# Tuning an antibody against a Pseudonocardiaceae carrier domain-containing protein

The target was a carrier domain-containing protein from Pseudonocardiaceae, or possibly one domain of it: MSAQPFHLEDLMDILEDKAGLPAADRTTDASLTLEAAGLDSLAFLAVQAALETRYGFELPDEGLQHAPFADLVAAVNERLDQVNVA

The starting antibody Fv, numbered sequentially along each chain, was: VH: QVQLQQWGAGLLKPSETLSLTCGVYGESLSKSIWSWVRQPPGKRLEWIGEIFRAGYTNYHPSLKSRVTISLDMSKNQFSLNLTSVTAADTAVYFCARIGSSNSNGIDPWGQGTLVTVSS VL: DIQMTQSPSFVSASVGDRVTITCRASQGIEKFLAWYQQKPGKAPKLVIYAADNLQSGVPSRFSGSGSGTEFTLTISSLQPEDFATYYCQHFSSPSSFGQGTKLEIK

Predicted structure:
Amino acid sequence: MSAQPFHLEDLMDILEDKAGLPAADRTTDASLTLEAAGLDSLAFLAVQAALETRYGFELPDEGLQHAPFADLVAAVNERLDQVNVA
Amino acid sequence: QVQLQQWGAGLLKPSETLSLTCGVYGESLSKSIWSWVRQPPGKRLEWIGEIFRAGYTNYHPSLKSRVTISLDMSKNQFSLNLTSVTAADTAVYFCARIGSSNSNGIDPWGQGTLVTVSS
Amino acid sequence: DIQMTQSPSFVSASVGDRVTITCRASQGIEKFLAWYQQKPGKAPKLVIYAADNLQSGVPSRFSGSGSGTEFTLTISSLQPEDFATYYCQHFSSPSSFGQGTKLEIK
Repeated sequence: MSAQPFHLEDLMDILEDKAGLPAADRTTDASLTLEAAGLDSLAFLAVQAALETRYGFELPDEGLQHAPFADLVAAVNERLDQVNVA
Repeated sequence: QVQLQQWGAGLLKPSETLSLTCGVYGESLSKSIWSWVRQPPGKRLEWIGEIFRAGYTNYHPSLKSRVTISLDMSKNQFSLNLTSVTAADTAVYFCARIGSSNSNGIDPWGQGTLVTVSS
Repeated sequence: DIQMTQSPSFVSASVGDRVTITCRASQGIEKFLAWYQQKPGKAPKLVIYAADNLQSGVPSRFSGSGSGTEFTLTISSLQPEDFATYYCQHFSSPSSFGQGTKLEIK
């Protein structure tokens, strides 16, 4: 059971739907980067646009653009998880 | 409940570096995203940027070349540095916590620090 | 960048009045909008998040509505402590605030 609302599969959906990731290149390996998956800064912008539409925020840009997918997923969930139990 | 208290020098000369610190009480820095917002006298609030717990930052493009937000986990504090200040940087500066992702509301805020850049 | 425009810029009203303040976004922002109350010399306080959710500890006379590009903040029966400046905020990058609506006692 996961409490996290955003998963690597959601990132793969965005990359496939919006950034041109081939379906055959979808991965469960969260250690990969956009560059390792054959994508570039336009793919990161597509992720940002999708997140803005879905959740109303964008991730930090330069550092995360080159980070492992694990960090991207974690940053999305960090922002989504800010309404802590009170 | 989470409380924020901020401190730093309030009077600067042009070209100096603005440096403010925000102490976080009642919550670990690792639990939230932290932000700085400023308000020039008589003007609207202006978002400066935010920092995630892994150290990733997002800054307003007009300030990006001069601004640094940093975490100090050992002191449970975060900071703002703004280099090469001018009179246009005169404002009340607030530290703040980013709330729910879907709302993205900011709560709580620090007490504010008036920073004046003399001519 | 998304621009936020508030109207009116200024409201003069009496205790007990119903007051409505409007915020318009230059592009659709769905419900990703917050409202803040700010008194002179103080930090802003979150009043409404996600367009229509009342923040904990805020009186129920405050309500929010809207989606897309048009949003309202309503105070159903104005109290003396409600006289302040109100700001809306969106959270797309770069985040920005409306210019504010100052609510004064008549």

Nothing was measured at the bench, so all structures and binding outcomes here are model predictions.

## The heavy-chain CDR3 loop

The first mutant carried heavy-chain G99N, at a glycine that grazed target Arg79 and Gln82. By the model, it was about as likely to bind as the starting design, which remained the current lead. The asparagine found no steady partner, which probably explains the lack of change.

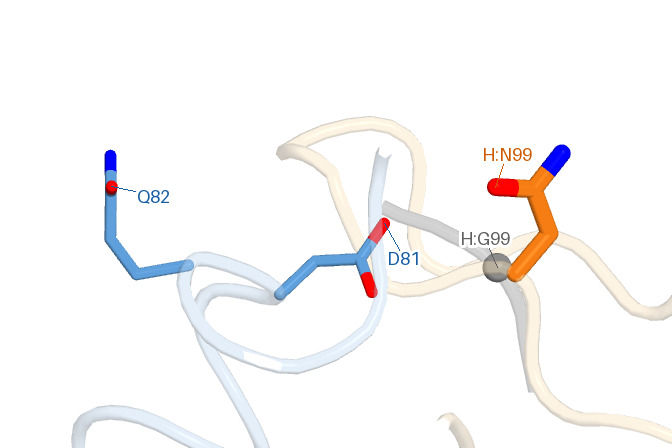
Heavy-chain G99N beside target Asp81 and Gln82, with the old residue gray, the new one orange and the target blue. Throughout, dashed lines are the polar contacts of just the one model drawn; the discussion ignores those that don't recur across predictions.

Heavy-chain N104L replaced an asparagine that brushed target Tyr55, Gly56, Phe57 and Arg79. The predicted chance of binding hardly moved, and the mutation was not kept. The mutant could not be placed reliably on the target, leaving the leucine's contacts unknown.

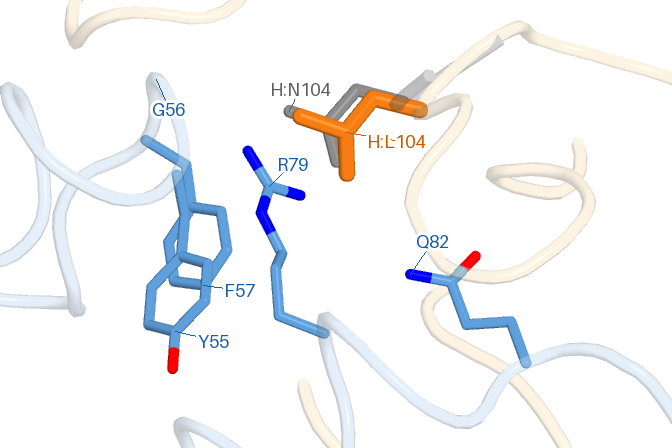
Heavy-chain N104L near target Tyr55, Gly56, Phe57 and Arg79.

## Around target Pro60 and the Asp71–Gln82 helix

Heavy-chain I33V and F52Y came together. The isoleucine had rested against target Glu78, Arg79 and Gln82, and the phenylalanine against target Pro60, Ala75 and Glu78. The model judged the pair less likely to bind and gave no dependable structure. Losing a methyl group or burying a hydroxyl may have spoiled the fit.

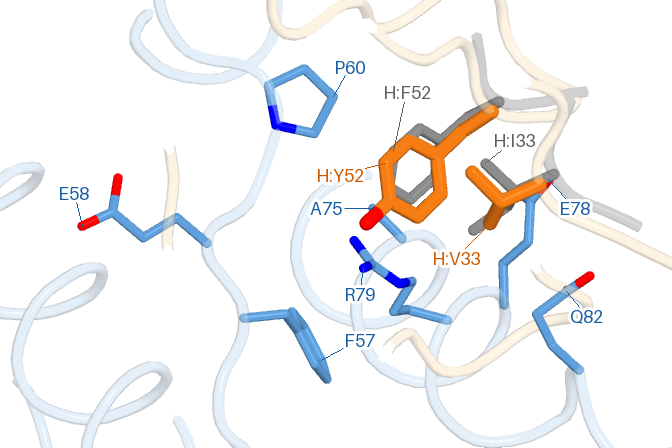
Heavy-chain I33V and F52Y, overlaid on the earlier pose, near target Pro60, Ala75, Glu78, Arg79 and Gln82.

The next mutant combined heavy-chain Y56D with light-chain F32L and F91V. The tyrosine had covered target Pro60, Gly63 and Leu64 and hydrogen-bonded to target Asp71. Light-chain Phe32 lay against target Arg54, Tyr55 and Gly56, while light-chain Phe91 made only glancing contacts. Binding became less likely in the model, and the pose was uncertain. Aspartate would remove a ring and could repel target Asp71, though the light-chain mutations may share the blame.

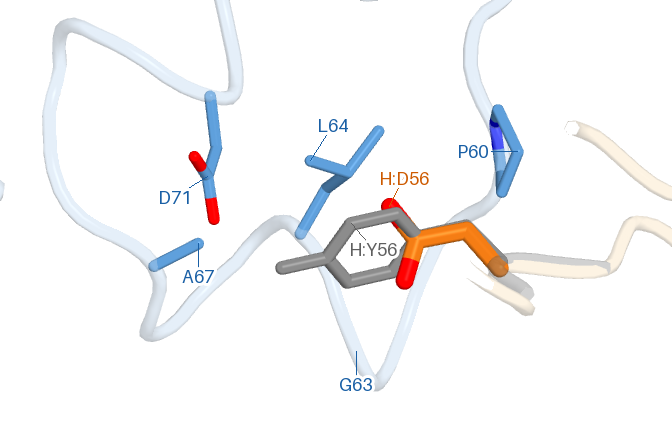
Heavy-chain Y56D, overlaid on the earlier pose, near target Pro60, Gly63, Leu64 and Asp71.

Heavy-chain R53E, G99D and N102W followed. The arginine had held target Glu78 through packing and a backbone hydrogen bond, the glycine skimmed target Arg79 and Gln82, and the asparagine skimmed target Leu80. This mutant was predicted less likely to bind. No trustworthy structure emerged, but new negative charge beside target Glu78 is a plausible cause.

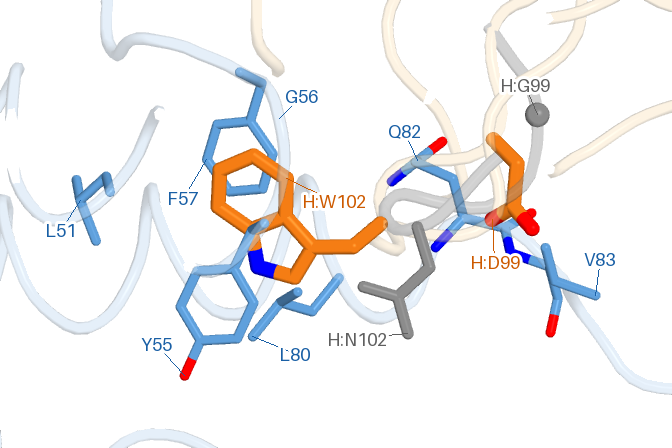
Heavy-chain G99D and N102W, overlaid on the earlier pose, near target Tyr55, Phe57, Leu80 and Gln82.

## The target's Gly56–Gly63 loop and its surroundings

Heavy-chain K31S and G105N were joined by light-chain S93T. The lysine had brushed target Gln82 and Asn84, the glycine had no lasting contact, and the serine sat against target Glu58. The model found this mutant more likely to bind, and it became the current lead.

Light-chain Thr93 kept the packing and added a backbone hydrogen bond to target Glu58, while light-chain Ser92 bonded backbone to backbone with target Gly56. Threonine's branched side chain may have steadied the loop. Neither new heavy-chain residue engaged the target consistently, but indirect contributions remain possible.

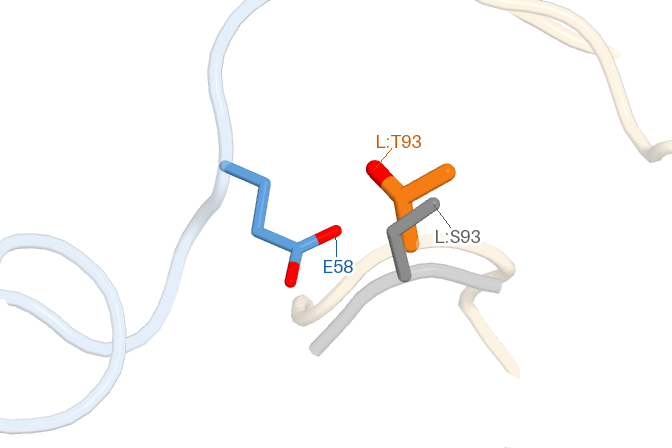
Light-chain S93T beside target Glu58.

On that lead came heavy-chain S32L, Y56D and I98V. The serine had grazed target Glu78, the tyrosine still bonded to target Asp71, and the isoleucine leaned on target Arg79. Predicted binding became far less likely, with no reliable pose. Losing the tyrosine is a reasonable suspect, although it was not changed alone.

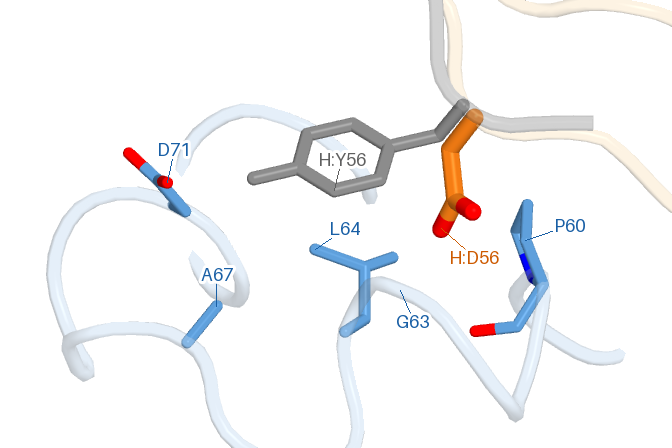
Heavy-chain Y56D, superimposed on the earlier pose, with target Pro60, Leu64, Ala67 and Asp71.

Another mutant carried heavy-chain S32Y and S100R with light-chain F32D. Of the old residues, only the phenylalanine had substantial contacts, with target Arg54, Tyr55 and Gly56. The model rated it far less likely to bind and could not settle its position. Aspartate is costly to strip of water, so it may be a poor substitute for a ring lying on this surface.

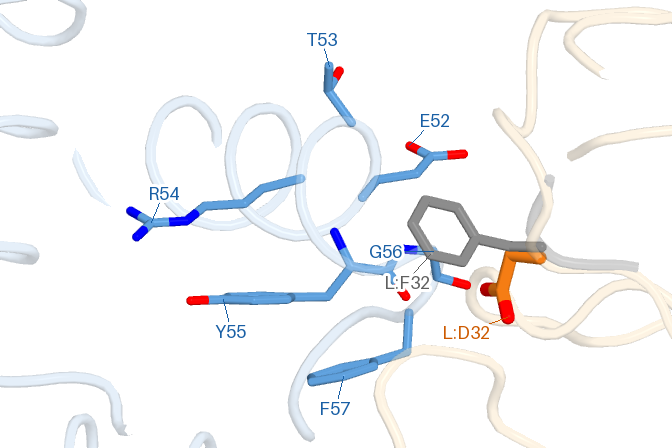
Light-chain F32D, overlaid on the earlier pose, near target Arg54, Tyr55 and Gly56.

Heavy-chain N102R altered a residue that now only brushed target Met1 and Ser2. By the model, binding was less likely. The arginine gained no stable partner, and hydrogen bonds to target Tyr55, Gly56 and Glu58 disappeared elsewhere, suggesting that it disturbed neighbouring loops.

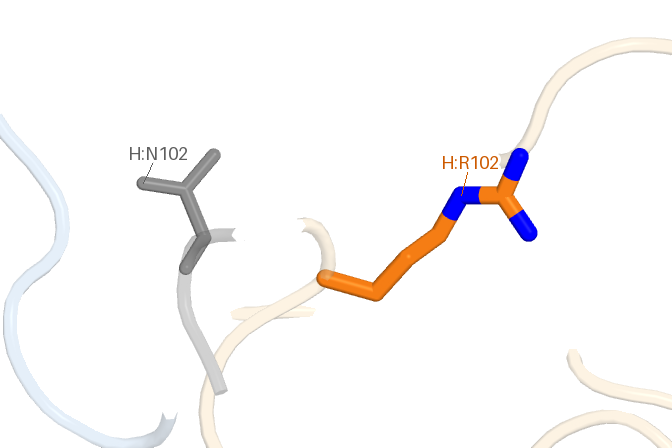
Heavy-chain N102R, with the old binder laid onto the new pose and no target residue near enough to draw.

Heavy-chain Y56D was then paired with heavy-chain S100H. The tyrosine had touched target Pro60, Gly63, Leu64 and Asp71, whereas the serine had no regular partner. The result was far less likely to bind in the model, and its contacts were unresolved. Because the serine had done so little at the interface, suspicion fell mainly on losing the tyrosine.

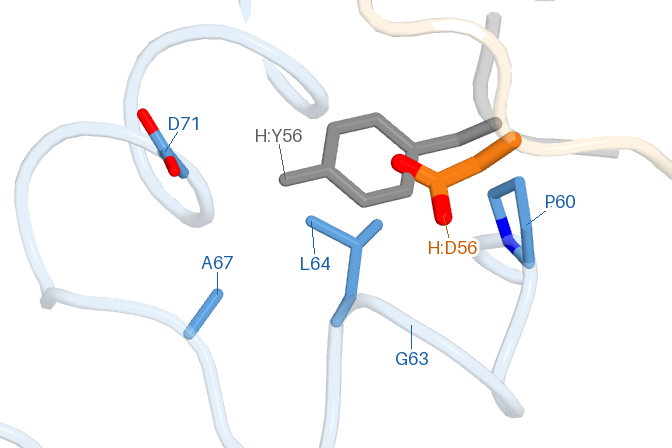
Heavy-chain Y56D among target Pro60, Gly63, Leu64, Ala67 and Asp71.

## The light-chain CDR3 loop

Light-chain F91Y added a hydroxyl to a ring that had loosely met target Gly56, Phe57, Glu58 and Arg79. This single mutation made binding more likely by the model and was carried forward.

The pose shifted, bringing the tyrosine against target Val83. Heavy-chain Glu50 and Arg53 gained salt bridges to target Arg79 and Glu78 respectively, while some contacts with target Glu52, Arg54 and Tyr55 were lost. The benefit probably came from reseating the antibody so that opposite charges met along the helix.

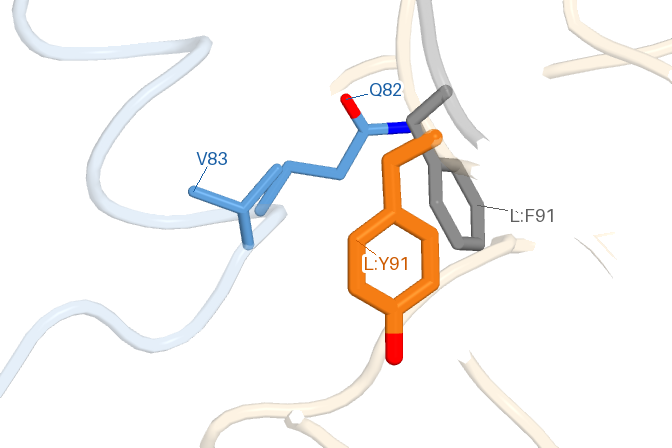
Light-chain F91Y near target Gln82 and Val83, with the old binder laid onto the new pose.

Heavy-chain I106G arrived with light-chain I29T and T93G. Neither isoleucine had steadily touched the target, but the threonine now hydrogen-bonded to target Arg79. The modelled likelihood of binding rose, making this the current lead.

The new residues made faint contacts at most. Elsewhere, light-chain Glu30, Phe32 and Ala50 gained packing against target Gly56, Arg79 and Val83 respectively, while some against target Tyr55 and Pro60 vanished. Smaller residues may have let the loops settle differently, but no single mutation can be credited.

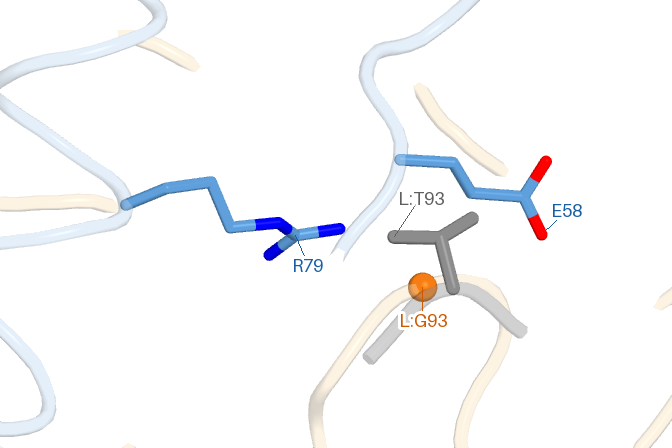
Light-chain T93G near target Glu58 and Arg79.

## The target's acidic side chains

Heavy-chain I33T changed the isoleucine lying against target Glu78 and Gln82. The model considered this mutant less likely to bind. Threonine hydrogen-bonded to target Glu78, but light-chain Tyr91 lost its bond to the backbone of target Gln82. As the earlier valine mutant also hinted, isoleucine's nonpolar bulk may be what matters here.

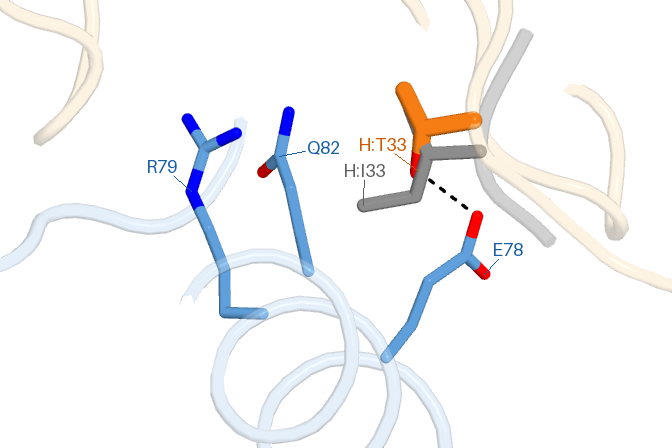
Heavy-chain I33T beside target Glu78, Arg79 and Gln82.

Heavy-chain R53G was combined with light-chain N53K and G93S. The arginine had formed a salt bridge with target Glu78, the asparagine rested on target Val85, and the glycine skimmed target Glu58 and Arg79. Binding was predicted to be far less likely. Without a dependable pose, the missing salt bridge is only a possible explanation.

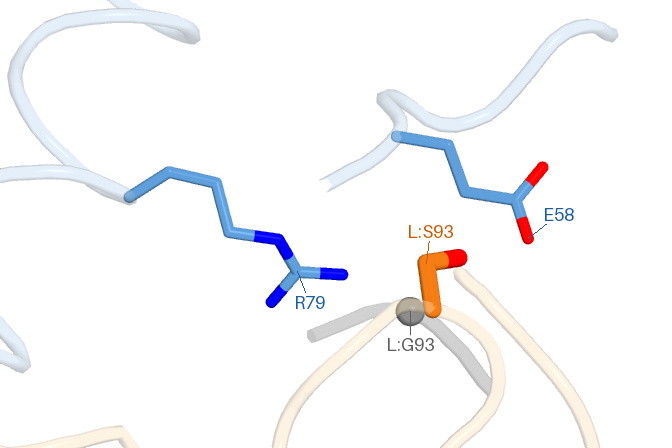
Light-chain G93S, overlaid on the earlier pose, near target Glu58 and Arg79.

Next came heavy-chain S31R, Y56N and N102G. The serine had grazed target Asp81, the tyrosine spanned target Gly63, Leu64, Ala67 and Asp71, and the asparagine hydrogen-bonded to target Asn84. The model made this mutant far less likely to bind and left its placement uncertain. Since Y56N adds no charge, loss of the ring may matter even without repulsion.

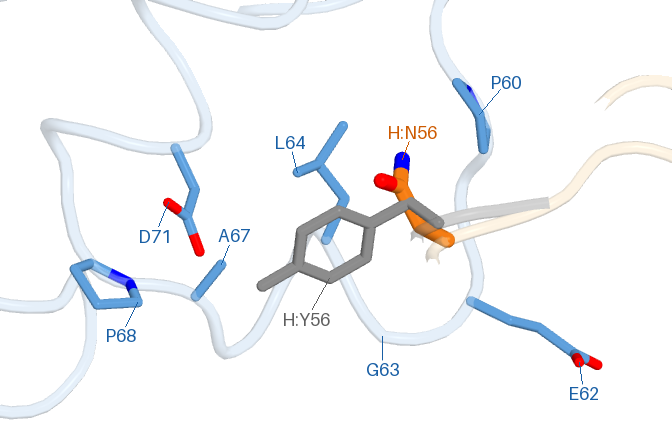
Heavy-chain Y56N, overlaid on the earlier pose, near target Gly63, Leu64, Ala67 and Asp71.

Light-chain K31N and P94R replaced a lysine touching target Val83 and a proline touching target Glu58. The pair was more likely to bind by the model, and both were kept. The arginine formed a salt bridge with target Asp61, while the asparagine had no steady contact. Heavy-chain Ser100 gained packing on target Val83 as some light-chain contacts with that helix fell away. The new charge pair plausibly helped, though it was not tested alone.

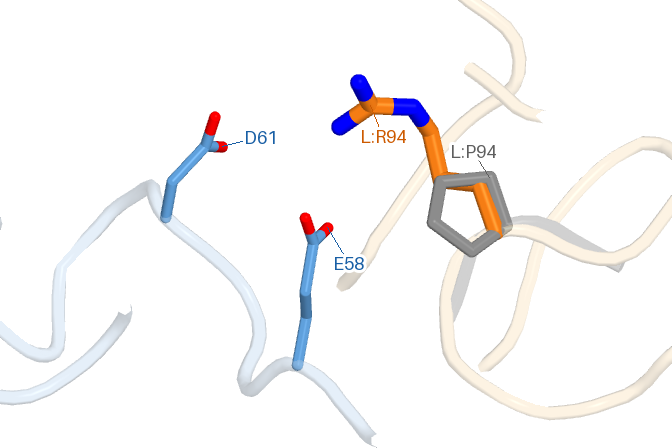
Light-chain P94R near target Glu58 and Asp61.

## The whole interface

That mutant was the best overall, predicted to be far more likely to bind than the start. It carried heavy-chain K31S, G105N and I106G, and light-chain I29T, K31N, F91Y, S93G (by way of threonine) and P94R.

Its sequence was: VH: QVQLQQWGAGLLKPSETLSLTCGVYGESLSSSIWSWVRQPPGKRLEWIGEIFRAGYTNYHPSLKSRVTISLDMSKNQFSLNLTSVTAADTAVYFCARIGSSNSNNGDPWGQGTLVTVSS VL: DIQMTQSPSFVSASVGDRVTITCRASQGTENFLAWYQQKPGKAPKLVIYAADNLQSGVPSRFSGSGSGTEFTLTISSLQPEDFATYYCQHYSGRSSFGQGTKLEIK

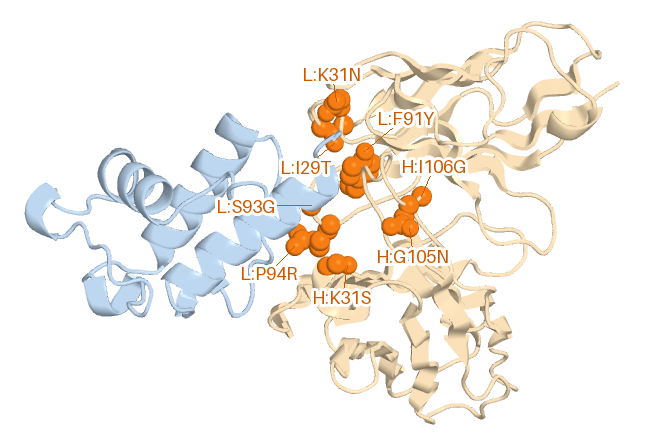
The final complex, with the target pale blue, the binder pale orange and side chains that differ from the start as orange spheres.

The predictions favor large aromatic or nonpolar side chains at the main packing sites. Heavy-chain Ile33 and Phe52 lie against the target helix around Glu78, and heavy-chain Tyr56 covers target Leu64 while bonding to target Asp71. Light-chain Phe32 rests on target Tyr55 to Phe57, and light-chain Tyr91 on target Val83.

They also favor matching charges around that core: heavy-chain Glu50, Arg53 and Lys64 opposite target Arg79, Glu78 and Glu62, and light-chain Arg94 opposite target Asp61. Small polar residues at heavy-chain Ser100 and Asn102 suit the backbone at the target's C-terminal end.

The clearest changes to avoid are threonine at heavy-chain position 33 and arginine at heavy-chain position 102, each tested alone. On evidence from combined mutations only, the predictions also disfavor removing the rings of heavy-chain Tyr56 and light-chain Phe32, or the positive charge of heavy-chain Arg53.